Designing a minibinder against an FHA domain-containing protein

The target, an FHA domain-containing protein from a Planctomycetota bacterium: MHLQFASASGKFALISEGCRPAGVHRVPEGAVLVGVEGFIRGEEYPLWRGATVVIGRSRSCDISLRRCRSWLALDPAKRDEEKDFKTVSRKHVRLSYIGEDSIEIEDLSSNGTFLDGHRVTRAVIHNLRERSHELVLGSREKLRLEWRASG

The starting binder, 90 residues long: MSADEFLRRFQQIYLFARQLFRMMLKEGGSVDPEEFYEKMREFSSDLSLDDQIRLFELIYEELREEGEYEQAEYVMLVLEALRREREAQQ

Here is the predicted structure of the unmutated complex.
Amino acid sequence: MHLQFASASGKFALISEGCRPAGVHRVPEGAVLVGVEGFIRGEEYPLWRGATVVIGRSRSCDISLRRCRSWLALDPAKRDEEKDFKTVSRKHVRLSYIGEDSIEIEDLSSNGTFLDGHRVTRAVIHNLRERSHELVLGSREKLRLEWRASG
Amino acid sequence: MSADEFLRRFQQIYLFARQLFRMMLKEGGSVDPEEFYEKMREFSSDLSLDDQIRLFELIYEELREEGEYEQAEYVMLVLEALRREREAQQ
Repeated sequence: MHLQFASASGKFALISEGCRPAGVHRVPEGAVLVGVEGFIRGEEYPLWRGATVVIGRSRSCDISLRRCRSWLALDPAKRDEEKDFKTVSRKHVRLSYIGEDSIEIEDLSSNGTFLDGHRVTRAVIHNLRERSHELVLGSREKLRLEWRASG
Repeated sequence: MSADEFLRRFQQIYLFARQLFRMMLKEGGSVDPEEFYEKMREFSSDLSLDDQIRLFELIYEELREEGEYEQAEYVMLVLEALRREREAQQ
């Protein structure tokens, strides 16, 4: 089954694939955020063209460290001791998927957003199809922004 | 489904629901409940009916907790339809 998202007026098609189990979920080709280090490690967030997502430690964010499996697995009594968690702002960074393949990054944080090792206030990635990029939020939380081709 | 896999799917479907709702509002000026339902069901179709119901219950609760009341009502429509489907399978 292919699920394709382009716009509210776009086409959604349920494609029955005879050799695949019913209910197999597939992400459309495009930008994907992959958690590499920190509480976000192991998480995967497909992005859809035209979307704007806010990432941070507040549950009000579209992507929140408080919903990450490694954070939820912590003993609640130990959560107050997590200093690296607190280096991430409640609303830390906004990503906007522009056009077909560009990602705009806007820093909203106190402790900084780092793109490929450089602190940024605002940046636009135009070459995601050619190479992945690393995004660090605060002291430890690292994401890889990559282009995932259609399978 | 394992608890780990359930939490993973929750995060992905929650993100999808928020993005879908906002994109539909931005492009169409309003959200067609039937179109929202169909797309949410399609994106979660890999799950059993019982798991879909559990998942949409959690998504509804999270949206309410975070103050997304209008969107939560659209998710409630999905949930109600799933519950009716389960009852019909009795």

The site combines a nonpolar stretch of the target (Y45, W48, A51, V53, I63) with charged residues (E43, R59, D62, R67, R69). The binder lays its first helix across it, with further contacts from helices 2 and 3. All structures and outcomes here are computed, and no affinity is measured. Each trial makes substitutions in the current lead, initially the starting binder, and is compared with it.

1. What does R41S do in helix 2? Prediction: The ranking is essentially unchanged, and the starting binder remains the lead. Binder R41 has no steady contact and serine only grazes target R20, so little seems to be at stake.

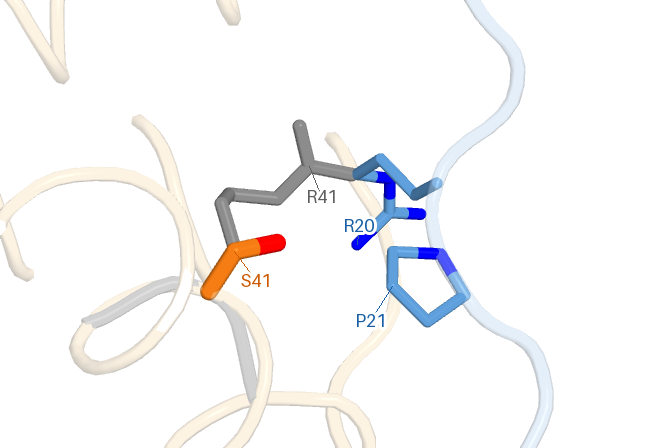
R41S near target R20 and P21, with the old binder overlaid on the new pose, the old side chain gray, the new one orange and target residues blue. Only one of the repeated predictions is pictured each time, with dashes for its possible hydrogen bonds; some don't hold up in repeat predictions, and the text doesn't count them.

2. How does E35D/E42A/Q71M fare? Prediction: It ranks higher and becomes the current lead. None of the old side chains holds a steady contact. Binder D35 and A42 now brush target F12 and H25, respectively, while M71 has no steady partner. The pose shifts, and binder Q19 gains hydrogen bonds to the target backbone at P46 and W48. That may help, but no single substitution can be credited.

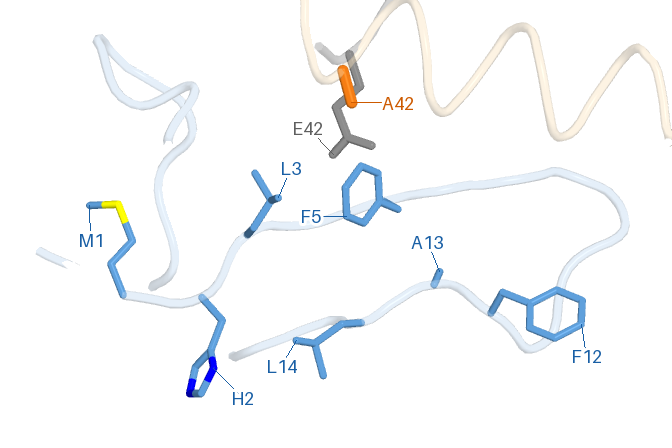
E42A with target residues including F5, F12 and L14.

3. What follows from Q11H in helix 1? Prediction: Binding is predicted to weaken sharply, so the lead stands. Binder Q11 hydrogen-bonds to target E43, Y45 and the backbone of R67. Histidine keeps two of these links but loses Y45. Its rigid ring probably cannot match the reach and geometry of glutamine's amide.

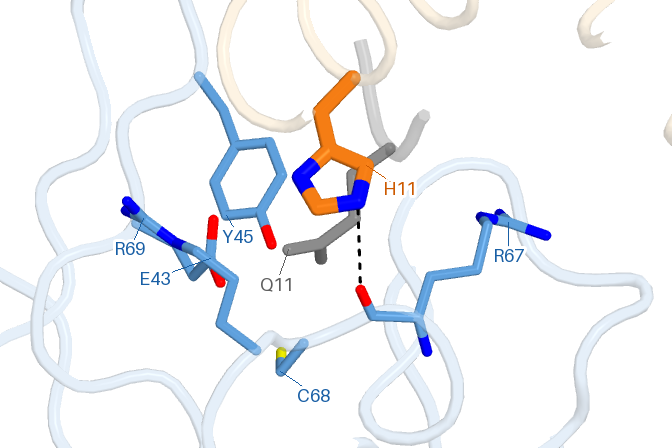
Q11H with target E43, Y45 and R67.

4. What happens with L15K? Prediction: It is computed to be highly unfavorable and is dropped. Binder L15, midway along helix 1, nestles against target Y45, D62 and I63, whereas the variant has no reliable placement. Burying a charge on this largely nonpolar surface is probably costly, even with D62 nearby.

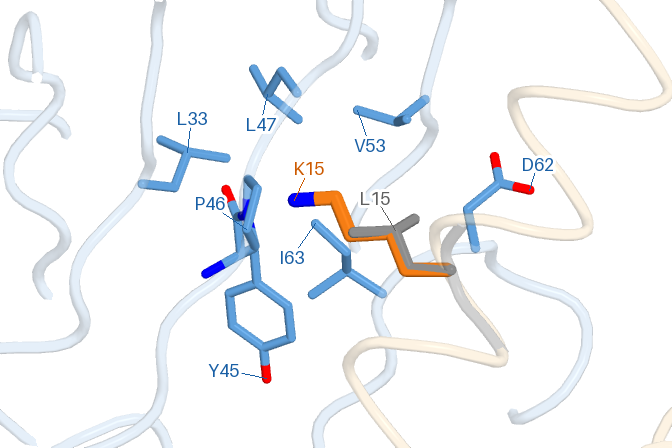
L15K overlaid on the earlier pose, with target Y45, D62 and I63.

5. Where does L7K/E38D/E66L rank? Prediction: Lower than the current lead, which stays. Lysine at binder position 7 loses leucine's contact with target L72 and puts a positive charge by target R69. In helix 3, binder L66 gives up a salt bridge to target R59 and a hydrogen bond to the S60 backbone. Position 38 has no steady contact either way. Either set of losses could contribute.

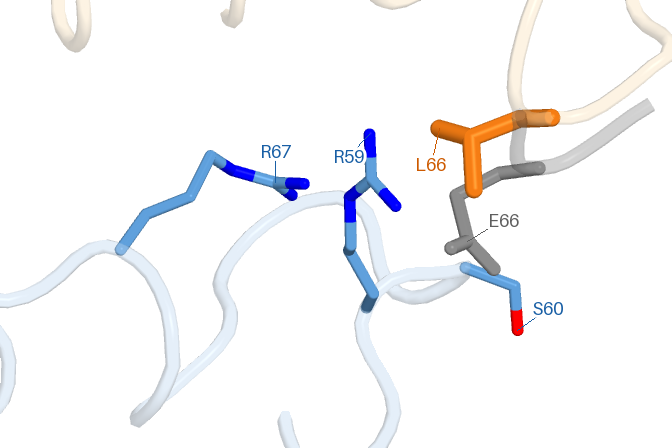
E66L with target R59, S60 and R67.

6. What is the effect of D4L/F10Q/D46E? Prediction: The set is predicted to destabilize the complex greatly and is discarded. Binder position 4 loses its salt bridge to target R69, position 10 its light touch on target R67, and loop position 46 most of its contact with target H25. The bond from binder Q11 to target E43 also disappears. The damage may be cumulative.

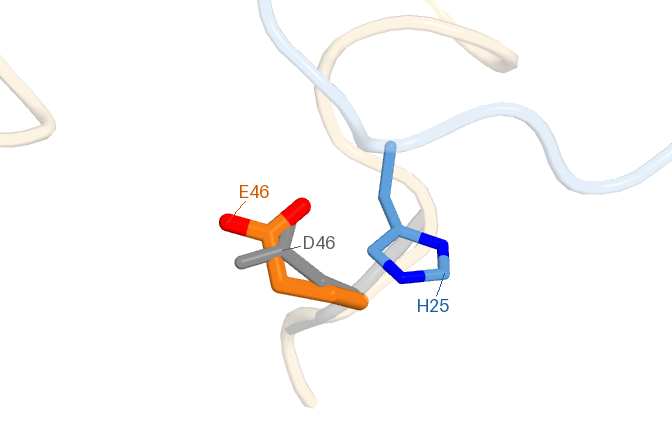
D46E beside target H25, with the old binder overlaid on the new pose.

7. How does Q19M compare? Prediction: It is predicted to strengthen binding and becomes the current lead. Methionine gives up glutamine's hydrogen bonds to the target backbone, but keeps the contacts with target W48, A51 and V53 and adds L47. Binder M23 also settles against target W48, G50 and A51. A flexible, nonpolar side chain appears to suit this hydrophobic patch better than an amide.

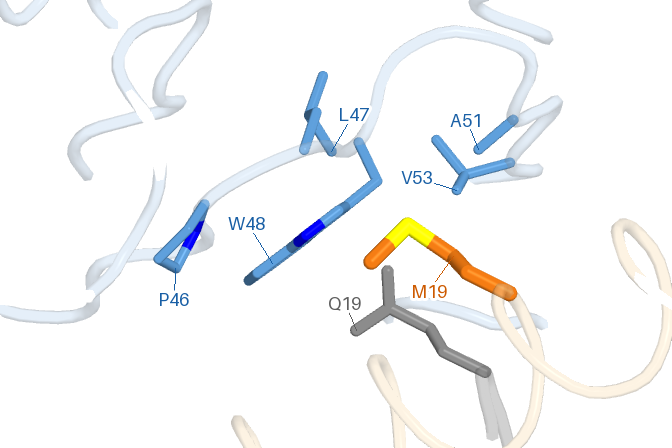
Q19M with target L47, W48, A51 and V53.

8. What comes of R22N/E34Q/E66L? Prediction: It ranks about level with the lead and is not kept. Binder position 22 loses its salt bridge to target D62 and its bond to the T52 backbone, while L66 again loses the polar links to target R59 and S60. Meanwhile, binder Q34 meets target I15 and hydrogen-bonds to the S16 backbone. Gains may offset losses, or the lost links may matter little.

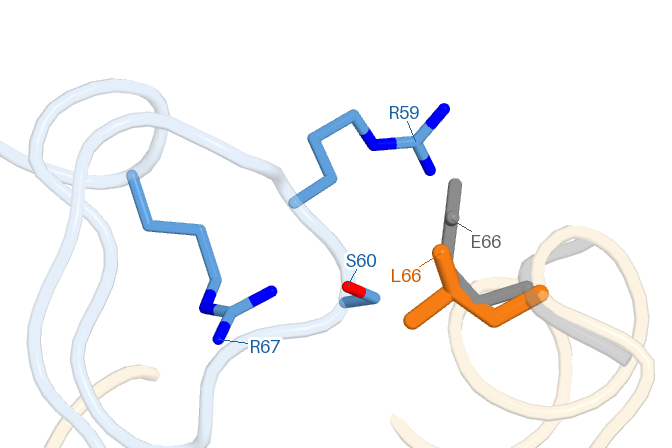
E66L with target R59, S60 and R67, the old binder overlaid on the new pose.

9. How does D4N/Q11R/A42D perform? Prediction: It ranks worse, leaving the lead in place. Binder R11 forms a salt bridge with target E43, but loses the hydrogen bond to Y45 and brings a positive charge close to R67 and R69. Binder N4 cannot keep the salt bridge to target R69, and D42 has no steady contact. The new charge pair apparently does not repay these changes.

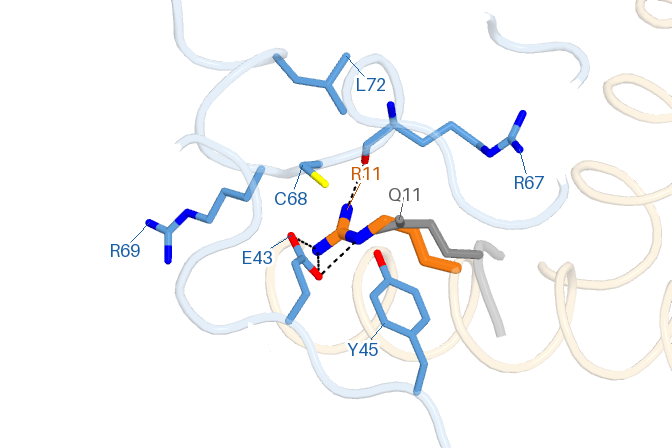
Q11R with target E43, Y45, R67 and R69.

10. What does Y14E/M23D/E65Q bring? Prediction: It is computed to be very unfavorable and is set aside, with no dependable pose. In the lead, binder Y14 rests on target R67, M23 covers target W48, G50 and A51, and E65 just grazes target R59. Replacing the ring and the methionine with acids plausibly strips away useful packing, though their effects cannot be separated.

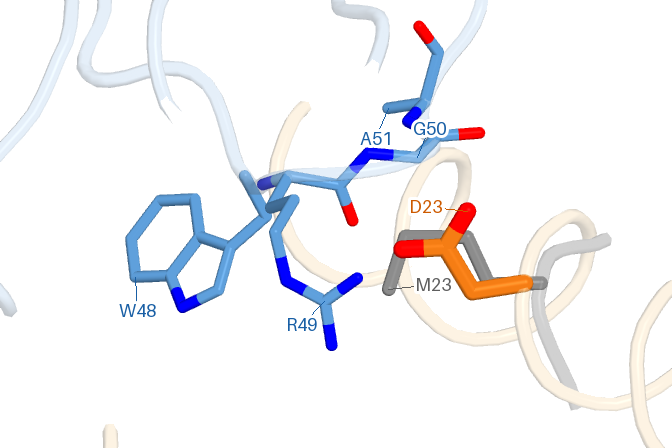
M23D overlaid on the earlier pose, with target W48, G50 and A51.

11. What about Q11N/M23Q/A42E? Prediction: It is predicted to weaken binding, and the lead is unchanged. The shorter binder N11 keeps its bond to the backbone of target R67 but no longer reaches E43 or Y45. Binder Q23 only skims target R49 and G50, and E42 finds no steady partner. Both helix 1 changes are plausible causes.

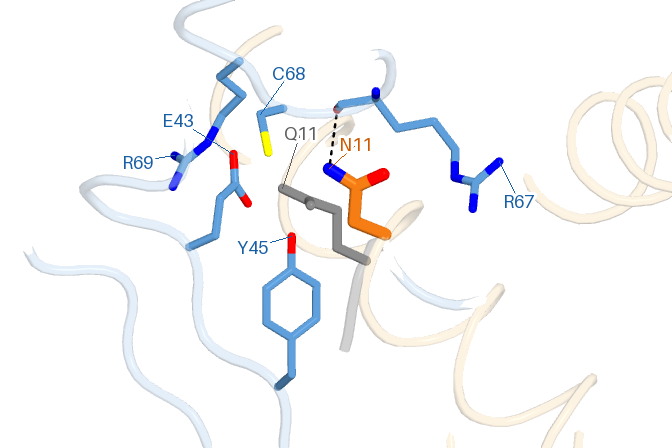
Q11N with target E43, Y45 and R67.

12. What does L15F do? Prediction: It ranks far lower and is not adopted. Phenylalanine keeps leucine's partners and adds target L47 and V53. However, the pose shifts, and binder D4, F10 and Q12 lose contacts with target R69, R67 and E44, respectively. The ring may be too bulky to let the rest of helix 1 sit properly.

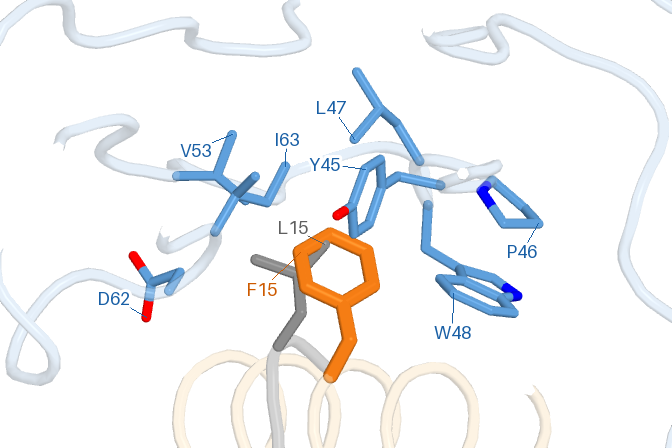
L15F with target Y45, L47, V53, D62 and I63.

13. How does Y14Q fare? Prediction: It is predicted to destabilize the complex markedly, so tyrosine stays. Glutamine still lies against target R67, but has no aromatic face to offer the arginine's charged group. In the shifted pose, binder Q11 loses its bond to target Y45 and binder R18 approaches the like-charged R67. The ring probably helps position its neighbors too.

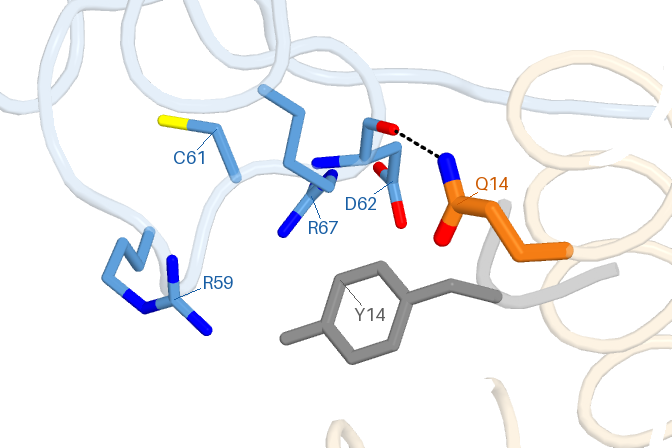
Y14Q with target R59, D62 and R67.

14. What results from R18E/R22Q/E66S? Prediction: It ranks much worse and is dropped, with no trustworthy pose. The set removes both binder salt bridges to target D62 and the one to target R59. Positions 22 and 66 lose theirs in trial 8 without a net penalty, so suspicion falls on R18E, which would face D62 with another acid. It is not tested alone, however.

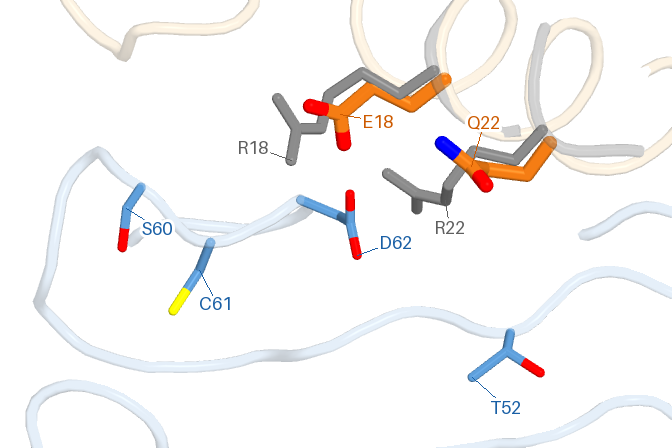
R18E/R22Q overlaid on the earlier pose, with target T52, S60 and D62.

15. What is the effect of R8F? Prediction: It is predicted to stabilize the complex and becomes the current lead. Binder R8 sits close to the like-charged target R69. Phenylalanine removes that pairing, keeps the contact and extends onto target E43 and E44. Binder Q12 and L15 also gain contacts with target P46 and V53, respectively. Less repulsion and broader packing probably both help.

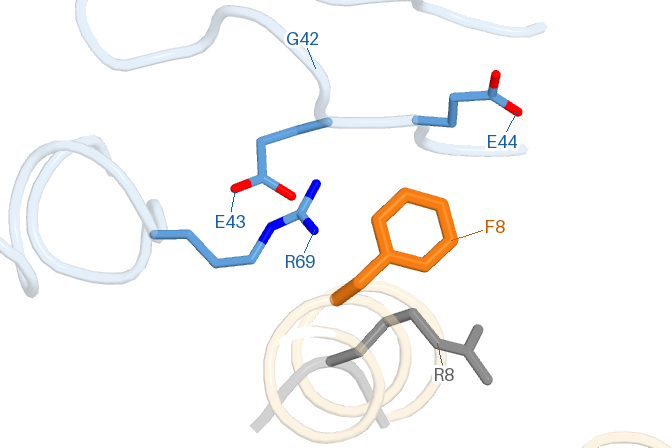
R8F with target E43, E44 and R69.

16. Where does D32V/E62K/E66S rank? Prediction: Far lower, so the lead holds, and the variant's placement is uncertain. In the lead, binder E62 forms salt bridges with target R59 and R67, E66 also pairs with R59, and loop residue D32 has no steady contact. A lysine facing two arginines, without the neighboring acid, is a likely source of repulsion, although no substitution is isolated.

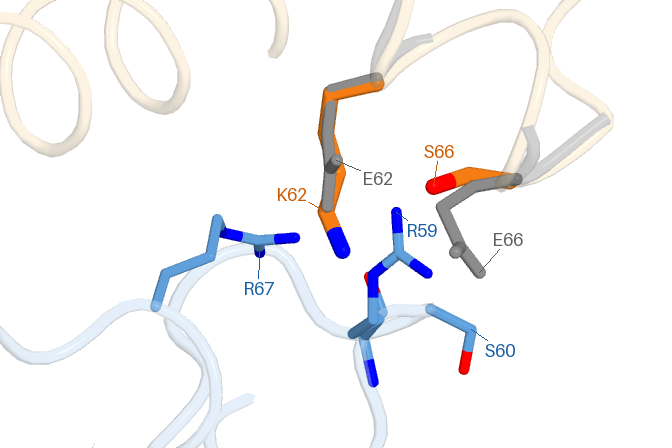
E62K/E66S overlaid on the earlier pose, with target R59, S60 and R67.

The best design overall comes from trial 15. It carries R8F/Q19M/E35D/E42A/Q71M, ranks far higher than the start and has a confidently predicted interface.

Its sequence: MSADEFLFRFQQIYLFARMLFRMMLKEGGSVDPEDFYEKMRAFSSDLSLDDQIRLFELIYEELREEGEYEMAEYVMLVLEALRREREAQQ

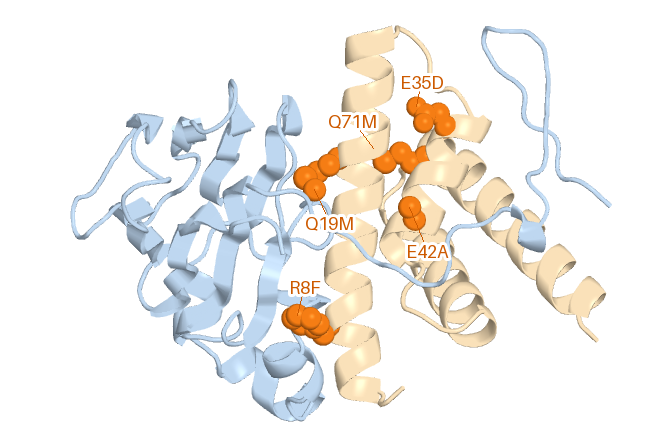
The final complex, with the target pale blue, the binder pale orange and side chains that differ from the start as orange spheres.

What does this target want from a binder? The predictions favor an interface carried by helix 1. Single substitutions support glutamine at binder position 11, bonding to target E43, Y45 and the R67 backbone, and tyrosine at 14, lying against target R67. They also favor leucine at 15 against target Y45 and I63, methionine at 19 on the patch around target W48, and phenylalanine at 8 beside target R69.

Combined substitutions suggest, less firmly, keeping binder L7, F10 and M23 for packing. They also point to complementary charges: binder D4 for target R69, R18 for target D62, and E62 for target R59 and R67. Binder R22 and E66 seem more negotiable, and position 41 tolerates serine.

The predictions argue against lysine or a bulky ring at 15, losing the aromatic at 14, replacing the glutamine at 11, and setting like charges face to face. Extra contacts at one position are no gain if they unseat the rest of the helix.